Mutating a nanobody against a Streptomyces secreted protein

The target is a secreted protein from Streptomyces, possibly a single domain of it: MPKFTAGRAVAAAAAAFGLVIAAQGTAPAAPKPIEATFGGHGEWNPDPYGGIPGDSIRACDTTADGWGIEVKLDIGRDGTWDRTASTRGHDSPYCSPWKSGNIKEGTPVSIQVANVSGGVAYPKGSLLLSHA

The starting nanobody, numbered sequentially rather than by an antibody scheme, is: EVKLVESGGGLVQPGGSLRLSCAASGRLSDFDAVGWYRQTPGKQRDLVAGIFGVTITRYGDSVKGRFTISRDNTKNTVYLQMNSLKPEDTAVYYCAAVRIDPETGLLKRYWGQGTQVTVSS

Predicted complex (target, then binder):
């Protein structure tokens, strides 16, 4: 399974995730992590997969250093954050519950994954552009 | 592409000190973050220390108070001063640098080759 470097050449440590399968139509792929700058990642699940609801996000913290992970979703890319998943209040390692809610199919979204401490994000979050 | 080269690893007795260096081939100021990770066999790489931008540092709980990360942009070098070393600090230490594309938000992480640190009596 470590061959799940599909979509990117990954030369180093970190998250080994997922599988892309071609079937009689296009099957949904497992969610890929969106790396935080340090110590964790976010996940975006546009379509139902393995019991996980579609249109859902979660945050995963992998380092015990007093910093957490925050994942924010902008539905429609209108400049406002509509949904947040956070590891706040939990010791590492920890993944938040999936935060879900129905989004009209094909709606553009953006997902930001950031390191946070004391409720403040530092310095930039990584971003993924996707669709529901 | 960016090249990172670690040096300064070696064998040291418990309670000793080492200073790791990481020389970058490009300008260190072009990265959004730099840091040190470590890895023991059979485990994932763990963040040891990081710098967001120029001044915002973070440390893993097990090294706080003993390790200090710093950077010198004029020498394009990141340092890890490791004091009061313990056998549990034995690992391969990797330098890392992070760039987040300002237009797309895509994160790219660059790694060095690693340097072995062994703390043993």
């Amino acid at each position: 399974m470590p061959k799940f470097t599909a979509g990117r050449a990954v030369a180093a440590a970190a998250a080994a995730f997922g599988l892309v399968i071609a079937a009689q139509g296009t099957a949904p792929a497992a969610p890929k992590p969106i790396e935080a700058t340090f110590g964790g990642h976010g996940e975006w699940n546009p379509d139902p997969y393995g019991g996980i609801p579609g249109d859902s996000i979660r945050a995963c913290d992998t380092t015990a250093d007093g910093w957490g992970i925050e994942v924010k979703l902008d539905i429609g890319r209108d400049g406002t954050w509509d949904r947040t998943a956070s590891t706040r209040g939990h010791d590492s390692p920890y993944c938040s519950p999936w935060k879900s809610g129905n989004i009209k199919e094909g709606t553009p979204v953006s997902i930001q994954v950031a390191n946070v401490s004391g409720g403040v994000a530092y310095p930039k979050g990584s971003l993924l552009l996707s669709h529901a | 592409e960016v090249k990172l080269v670690e040096s300064g690893g070696g064998l040291v007795q418990p309670g000793g000190s080492l200073r790791l260096s990481c020389a970058a081939s490009g300008r260190l100021s072009d990265f959004d973050a730099v840091g040190w990770y470590r890895q023991t066999p059979g485990k994932q790489r763990d963040l040891v220390a990081g710098i967001f931008g120029v001044t915002i540092t973070r440390y893993g709980d097990s090294v706080k108070g003993r390790f200090t990360i710093s950077r010198d942009n004029t020498k394009n070098t990141v340092y890890l001063q490791m004091n009061s070393l313990k056998p549990e600090d034995t690992a391969v230490y990797y330098c890392a640098a992070v760039r987040i594309d300002p237009e797309t938000g895509l994160l790219k992480r660059y790694w060095g080759q690693g340097t072995q640190v062994t703390v043993s009596s």

All structures and binding effects described here are predicted by computer, and none has been measured at the bench.

The first design carries p.Arg109Met in the nanobody's CDR3 and scores far below the starting sequence. Arg109 forms a salt bridge with target Glu35 and hydrogen bonds to the backbone of target Ala36 and Thr37. With methionine, the model cannot place the nanobody reliably, probably because this side chain supplies neither the charge nor the hydrogen bond donors.

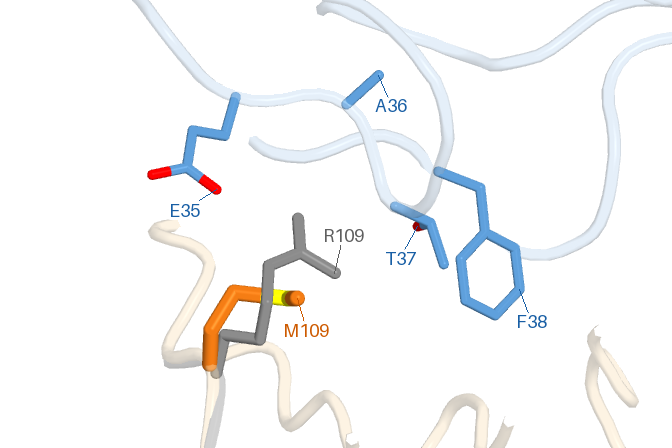
The p.Arg109Met variant is laid onto the earlier pose, with the old side chain in gray, the new one in orange, and target Glu35, Ala36, Thr37 and Phe38 in blue. Only one of the repeated predictions is pictured each time, with dashes for its possible hydrogen bonds; the text counts only contacts that most of the models share.

With p.Val34Ile in CDR1, the design scores about level with the start, which remains the running best. Valine and isoleucine both just graze target Phe38, so the extra carbon appears to add little.

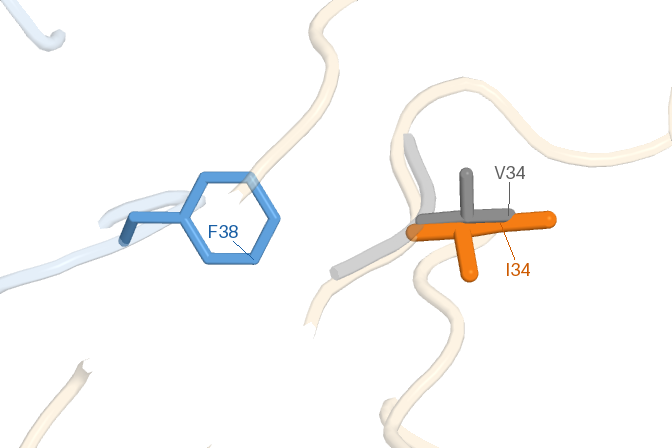
Binder mutation p.Val34Ile is shown beside target Phe38.

Combining p.Gly50Met in CDR2 with p.Arg109Asn makes the nanobody far less likely to bind, by the model. Gly50 lies at the edge of target Phe38, and the variant has no dependable pose. Asparagine is probably too short to replace the arginine's bonds and lacks its charge, though the added bulk at binder position 50 could also be responsible.

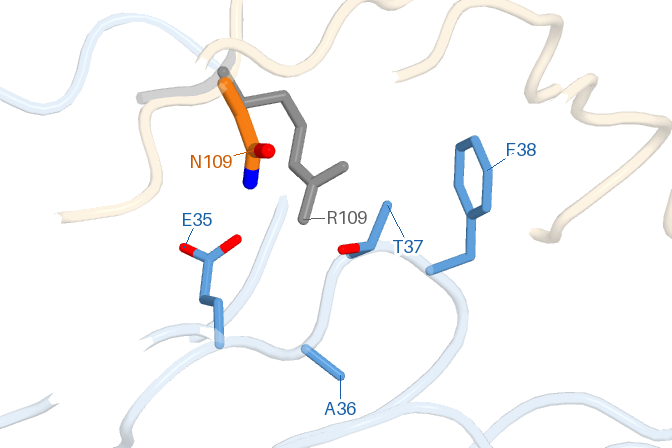
Binder mutation p.Arg109Asn is overlaid on the earlier pose near target Glu35 to Phe38.

The pair p.Gly35Phe in CDR1 and p.Phe52Tyr in CDR2 scores far below the running best. Binder Gly35 only brushes target Phe38, whereas binder Phe52 nestles among target Thr37, Phe38, Trp67, Asn115 and Tyr122. No convincing complex emerges after the change. A ring in place of glycine may crowd the interface, or the new hydroxyl may fit poorly in those largely aromatic surroundings.

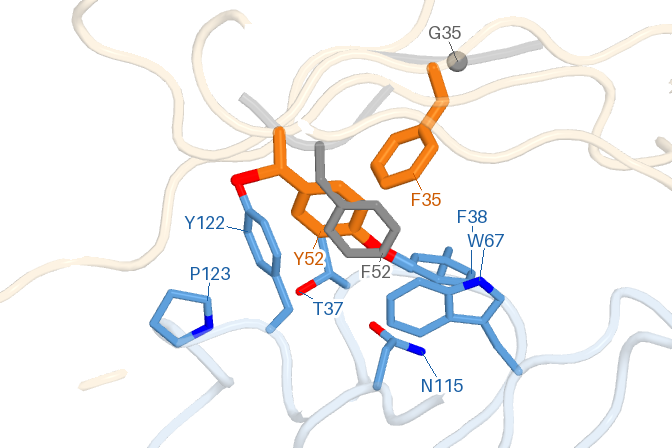
Mutations p.Phe52Tyr and p.Gly35Phe appear with target Thr37, Phe38, Trp67, Asn115, Tyr122 and Pro123.

In CDR3, p.Gly105Val with p.Leu107Thr leaves the design far less likely to bind, by the model. Gly105 makes a backbone-to-backbone hydrogen bond with target Leu127, and Leu107 rests against target Ser126. The variant's placement is uncertain. Both replacements branch close to the backbone and might disturb the loop's shape, but their effects cannot be separated.

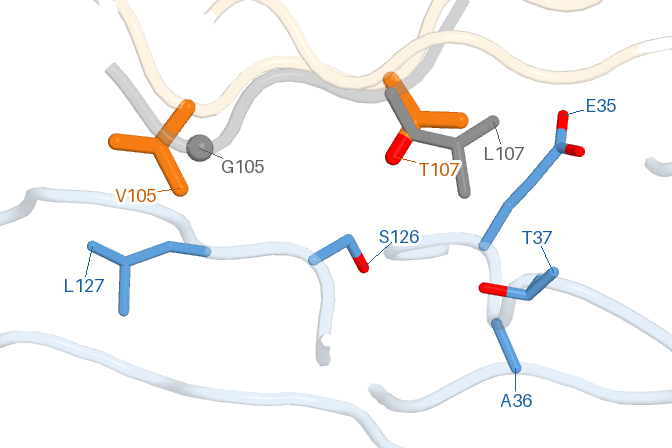
Mutations p.Leu107Thr and p.Gly105Val are laid onto the earlier pose by target Glu35, Ser126 and Leu127.

A design with p.Arg58Ile in CDR2 scores above the start and becomes the running best. Arg58 lies against target Phe38 and Trp67 and forms a salt bridge with target Asp65. Isoleucine gives up that bridge but stays in contact with all of these residues. This suggests that a compact hydrophobic side chain beside the aromatic rings is worth more here than the charge pair. Subsequent designs start with Ile58.

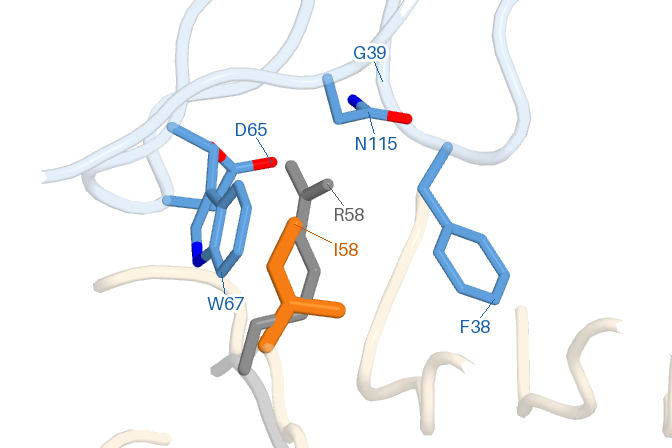
Binder mutation p.Arg58Ile is shown among target Phe38, Asp65 and Trp67.

Adding p.Ile51Arg in CDR2 and p.Leu107Glu gives a design that scores far below the new running best. Binder Ile51 hardly reaches target Phe38, Leu107 contacts target Ser126, and the mutant finds no trustworthy pose. Each mutation puts a charge where a hydrophobic side chain was, and either could be the cause.

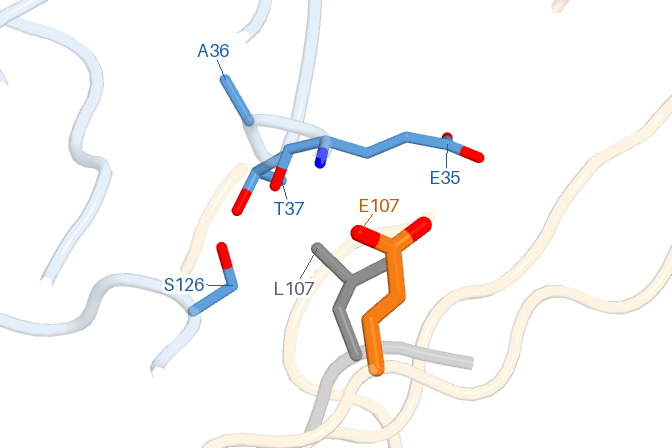
Mutation p.Leu107Glu is superimposed on the earlier pose near target Glu35, Ala36, Thr37 and Ser126.

By the model, p.Ile58Pro makes the nanobody far less likely to bind. Isoleucine's packing against target Phe38, Asp65 and Trp67 shrinks to a glancing touch on Trp67. Elsewhere, binder Leu47 loses target Thr63 and binder Phe52 loses target Trp67. Proline has less reach and constrains the backbone, which may explain why the loss spreads.

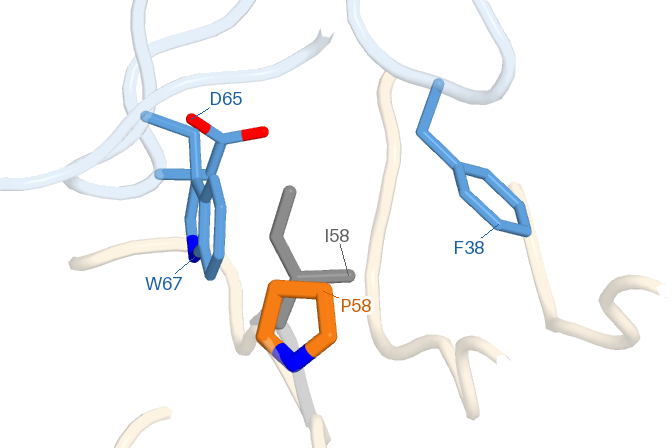
Binder mutation p.Ile58Pro is drawn with target Phe38, Asp65 and Trp67.

On its own, p.Gly35Ile in the binder scores far below the running best. Glycine skims target Phe38, and isoleucine does little more against target Thr37 and Phe38. Although binder Leu107 gains contact with target Glu35, binder Ala33 and Tyr37 lose their packing against Phe38, and binder Phe52 loses target Trp67. The added side chain seems to wedge apart surfaces that glycine allows to meet.

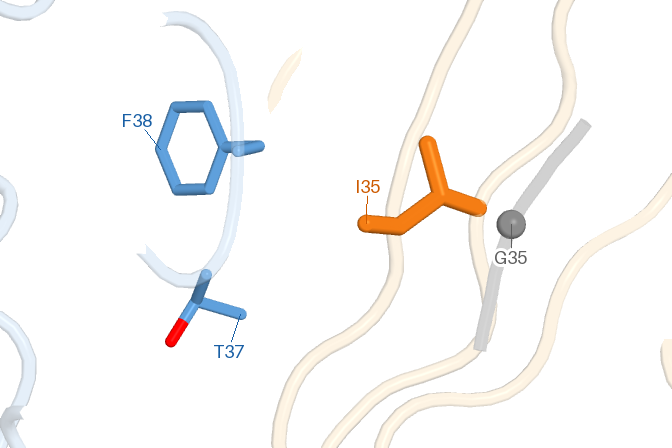
Binder mutation p.Gly35Ile appears next to target Thr37 and Phe38.

Together, p.Ile58His and p.Arg109Gly yield a design far less likely to bind, by the model, with no reliable pose. Glycine removes the side chain that bonds to target Glu35, Ala36 and Thr37, while histidine brings a polar ring to the position beside target Phe38, Asp65 and Trp67. The result fits the earlier Arg109 replacements but cannot tell us whether histidine alone is tolerated.

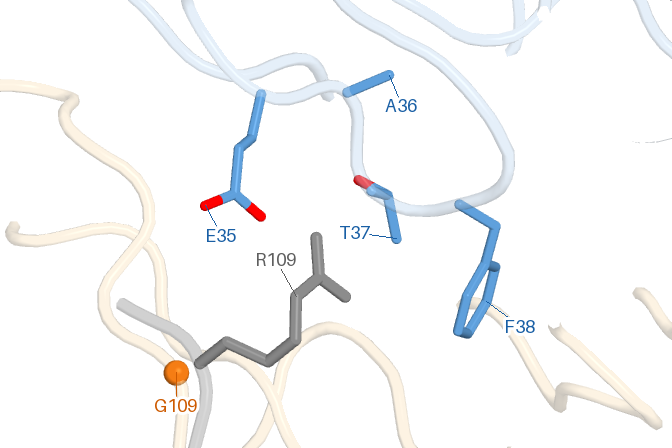
Mutation p.Arg109Gly is laid onto the earlier pose beside target Glu35 to Phe38.

The p.Ile58Ala design scores far below the running best. Where isoleucine contacts target Phe38, Asp65 and Trp67, alanine leaves the model unsure how the proteins meet. Being nonpolar is apparently not enough, and the side chain probably needs the reach that both arginine and isoleucine provide.

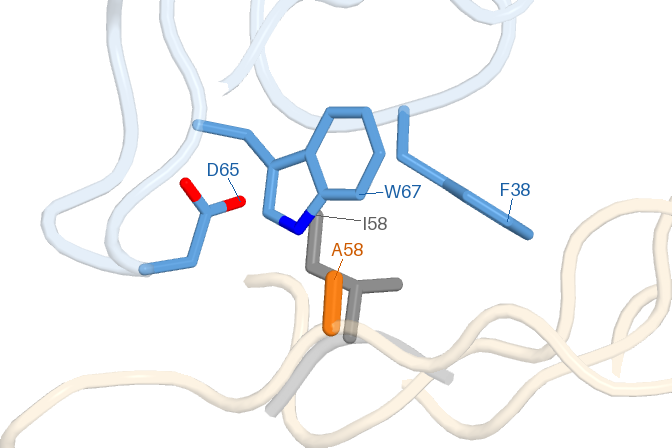
Binder mutation p.Ile58Ala is shown with target Phe38, Asp65 and Trp67.

With p.Phe52Leu and the CDR3 mutation p.Ile100Tyr, the nanobody is less likely to bind than the running best, by the model. Leu52 keeps target Thr37, Phe38, Trp67 and Tyr122 but no longer reaches Asn115. Ile100 sits against target Lys124 and Gly125, whereas tyrosine merely brushes Gly125. Packing thins at both sites, so either may contribute.

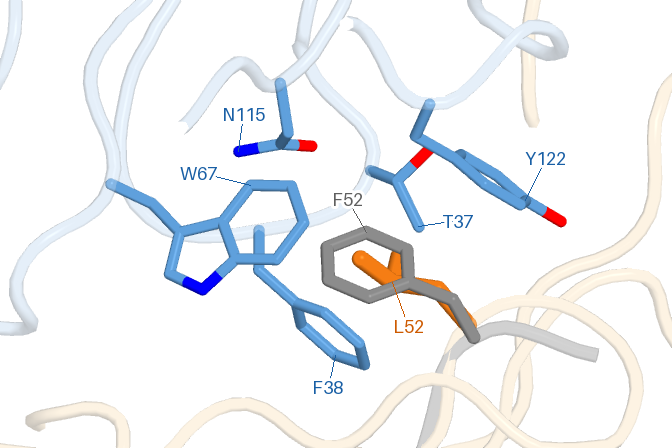
Mutation p.Phe52Leu is drawn among target Thr37, Phe38, Trp67, Asn115 and Tyr122.

Pairing p.Val54Glu in CDR2 with p.Leu106Ser in CDR3 produces a design that scores above the running best, and both mutations are carried forward. Neither valine nor glutamate at position 54 has a lasting target contact, and both leucine and serine at 106 only graze target Leu127. Each change makes a peripheral position more polar, but the contacts do not explain the gain, and neither mutation can be credited alone.

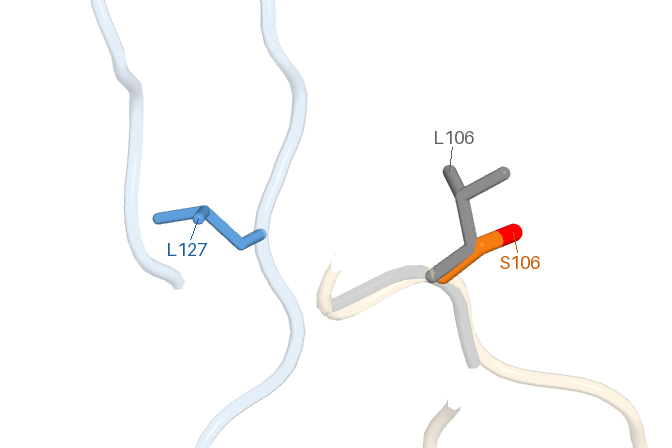
Binder mutation p.Leu106Ser appears beside target Leu127.

On that background, p.Phe52Leu plus p.Gly105Leu scores far below the running best. Leu52 again loses target Asn115 while retaining its other neighbors. Leu105 preserves the backbone hydrogen bond to target Leu127 and even adds packing there. The missing aromatic ring or the loss of glycine's flexibility may outweigh that extra contact.

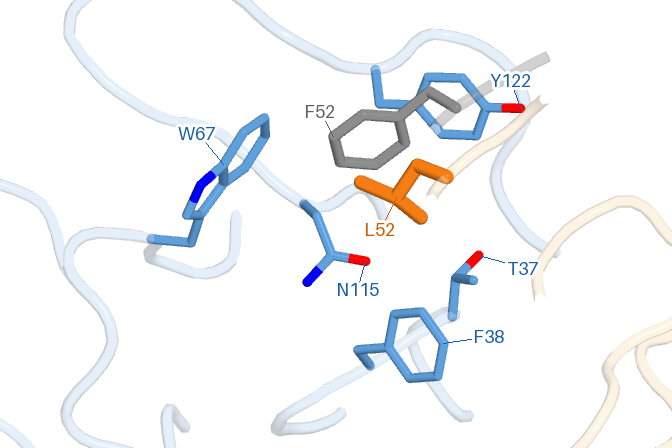
Mutation p.Phe52Leu is shown against target Thr37, Phe38, Trp67, Asn115 and Tyr122.

A design carrying p.Gly105Gln and p.Leu107Asn is far less likely to bind, by the model. Gln105 keeps the backbone bond to target Leu127 and also leans against it. Leu107, which in the running best contacts target Glu35 and Ser126, gives way to an asparagine that hydrogen bonds to the Glu35 backbone and to Ser126. Binder Asp61 gains contact with target Asp65, while binder Val98 loses target Thr37. The new hydrogen bonds, which must compete with water, may not repay the lost packing, or the loop may need its glycine.

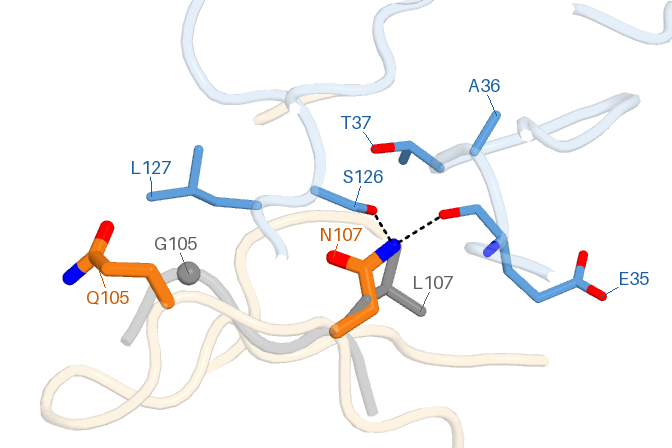
Mutations p.Leu107Asn and p.Gly105Gln are drawn with target Glu35, Thr37, Ser126 and Leu127.

The best design overall combines p.Val54Glu, p.Arg58Ile and p.Leu106Ser. It scores far above the start, though its interface is predicted with only moderate confidence.

Its sequence is: EVKLVESGGGLVQPGGSLRLSCAASGRLSDFDAVGWYRQTPGKQRDLVAGIFGETITIYGDSVKGRFTISRDNTKNTVYLQMNSLKPEDTAVYYCAAVRIDPETGSLKRYWGQGTQVTVSS

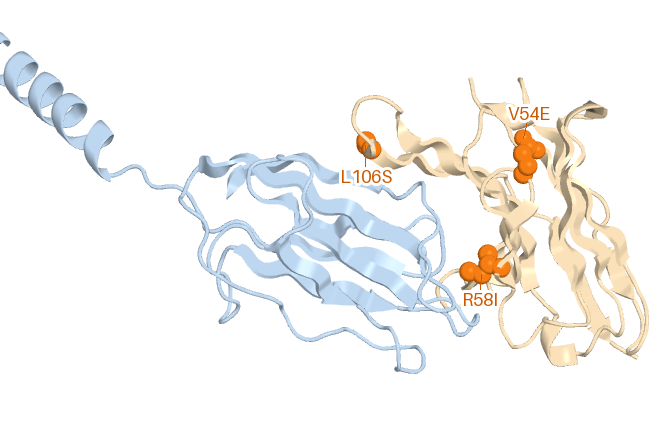
The whole final complex shows the target in pale blue and the nanobody in pale orange, with side chains that differ from the start as orange spheres.

For this target, the predictions favor a binder that fits closely around target Phe38, Trp67 and Tyr122. On the nanobody, that means phenylalanine at 52 and a sizeable hydrophobic side chain such as isoleucine at 58, supported by Ala33, Ile56 and framework residues Tyr37 and Leu47, with glycine leaving room at 35. They also favor keeping binder Arg109 for target Glu35 and the adjoining backbone. Binder Gly105 and Leu107 along target Ser126 and Leu127, and Ile100 by target Lys124, look worth retaining, although they change only in paired mutations. The salt bridge from binder Asp32 to target Lys124 and the backbone bond from binder Asp61 to target Ala64 persist but are untested.

Polar residues at binder positions 54 and 106 are favored as a pair. The predictions argue against bulk at binder position 35, alanine or proline at 58, and replacing Arg109 with a neutral side chain.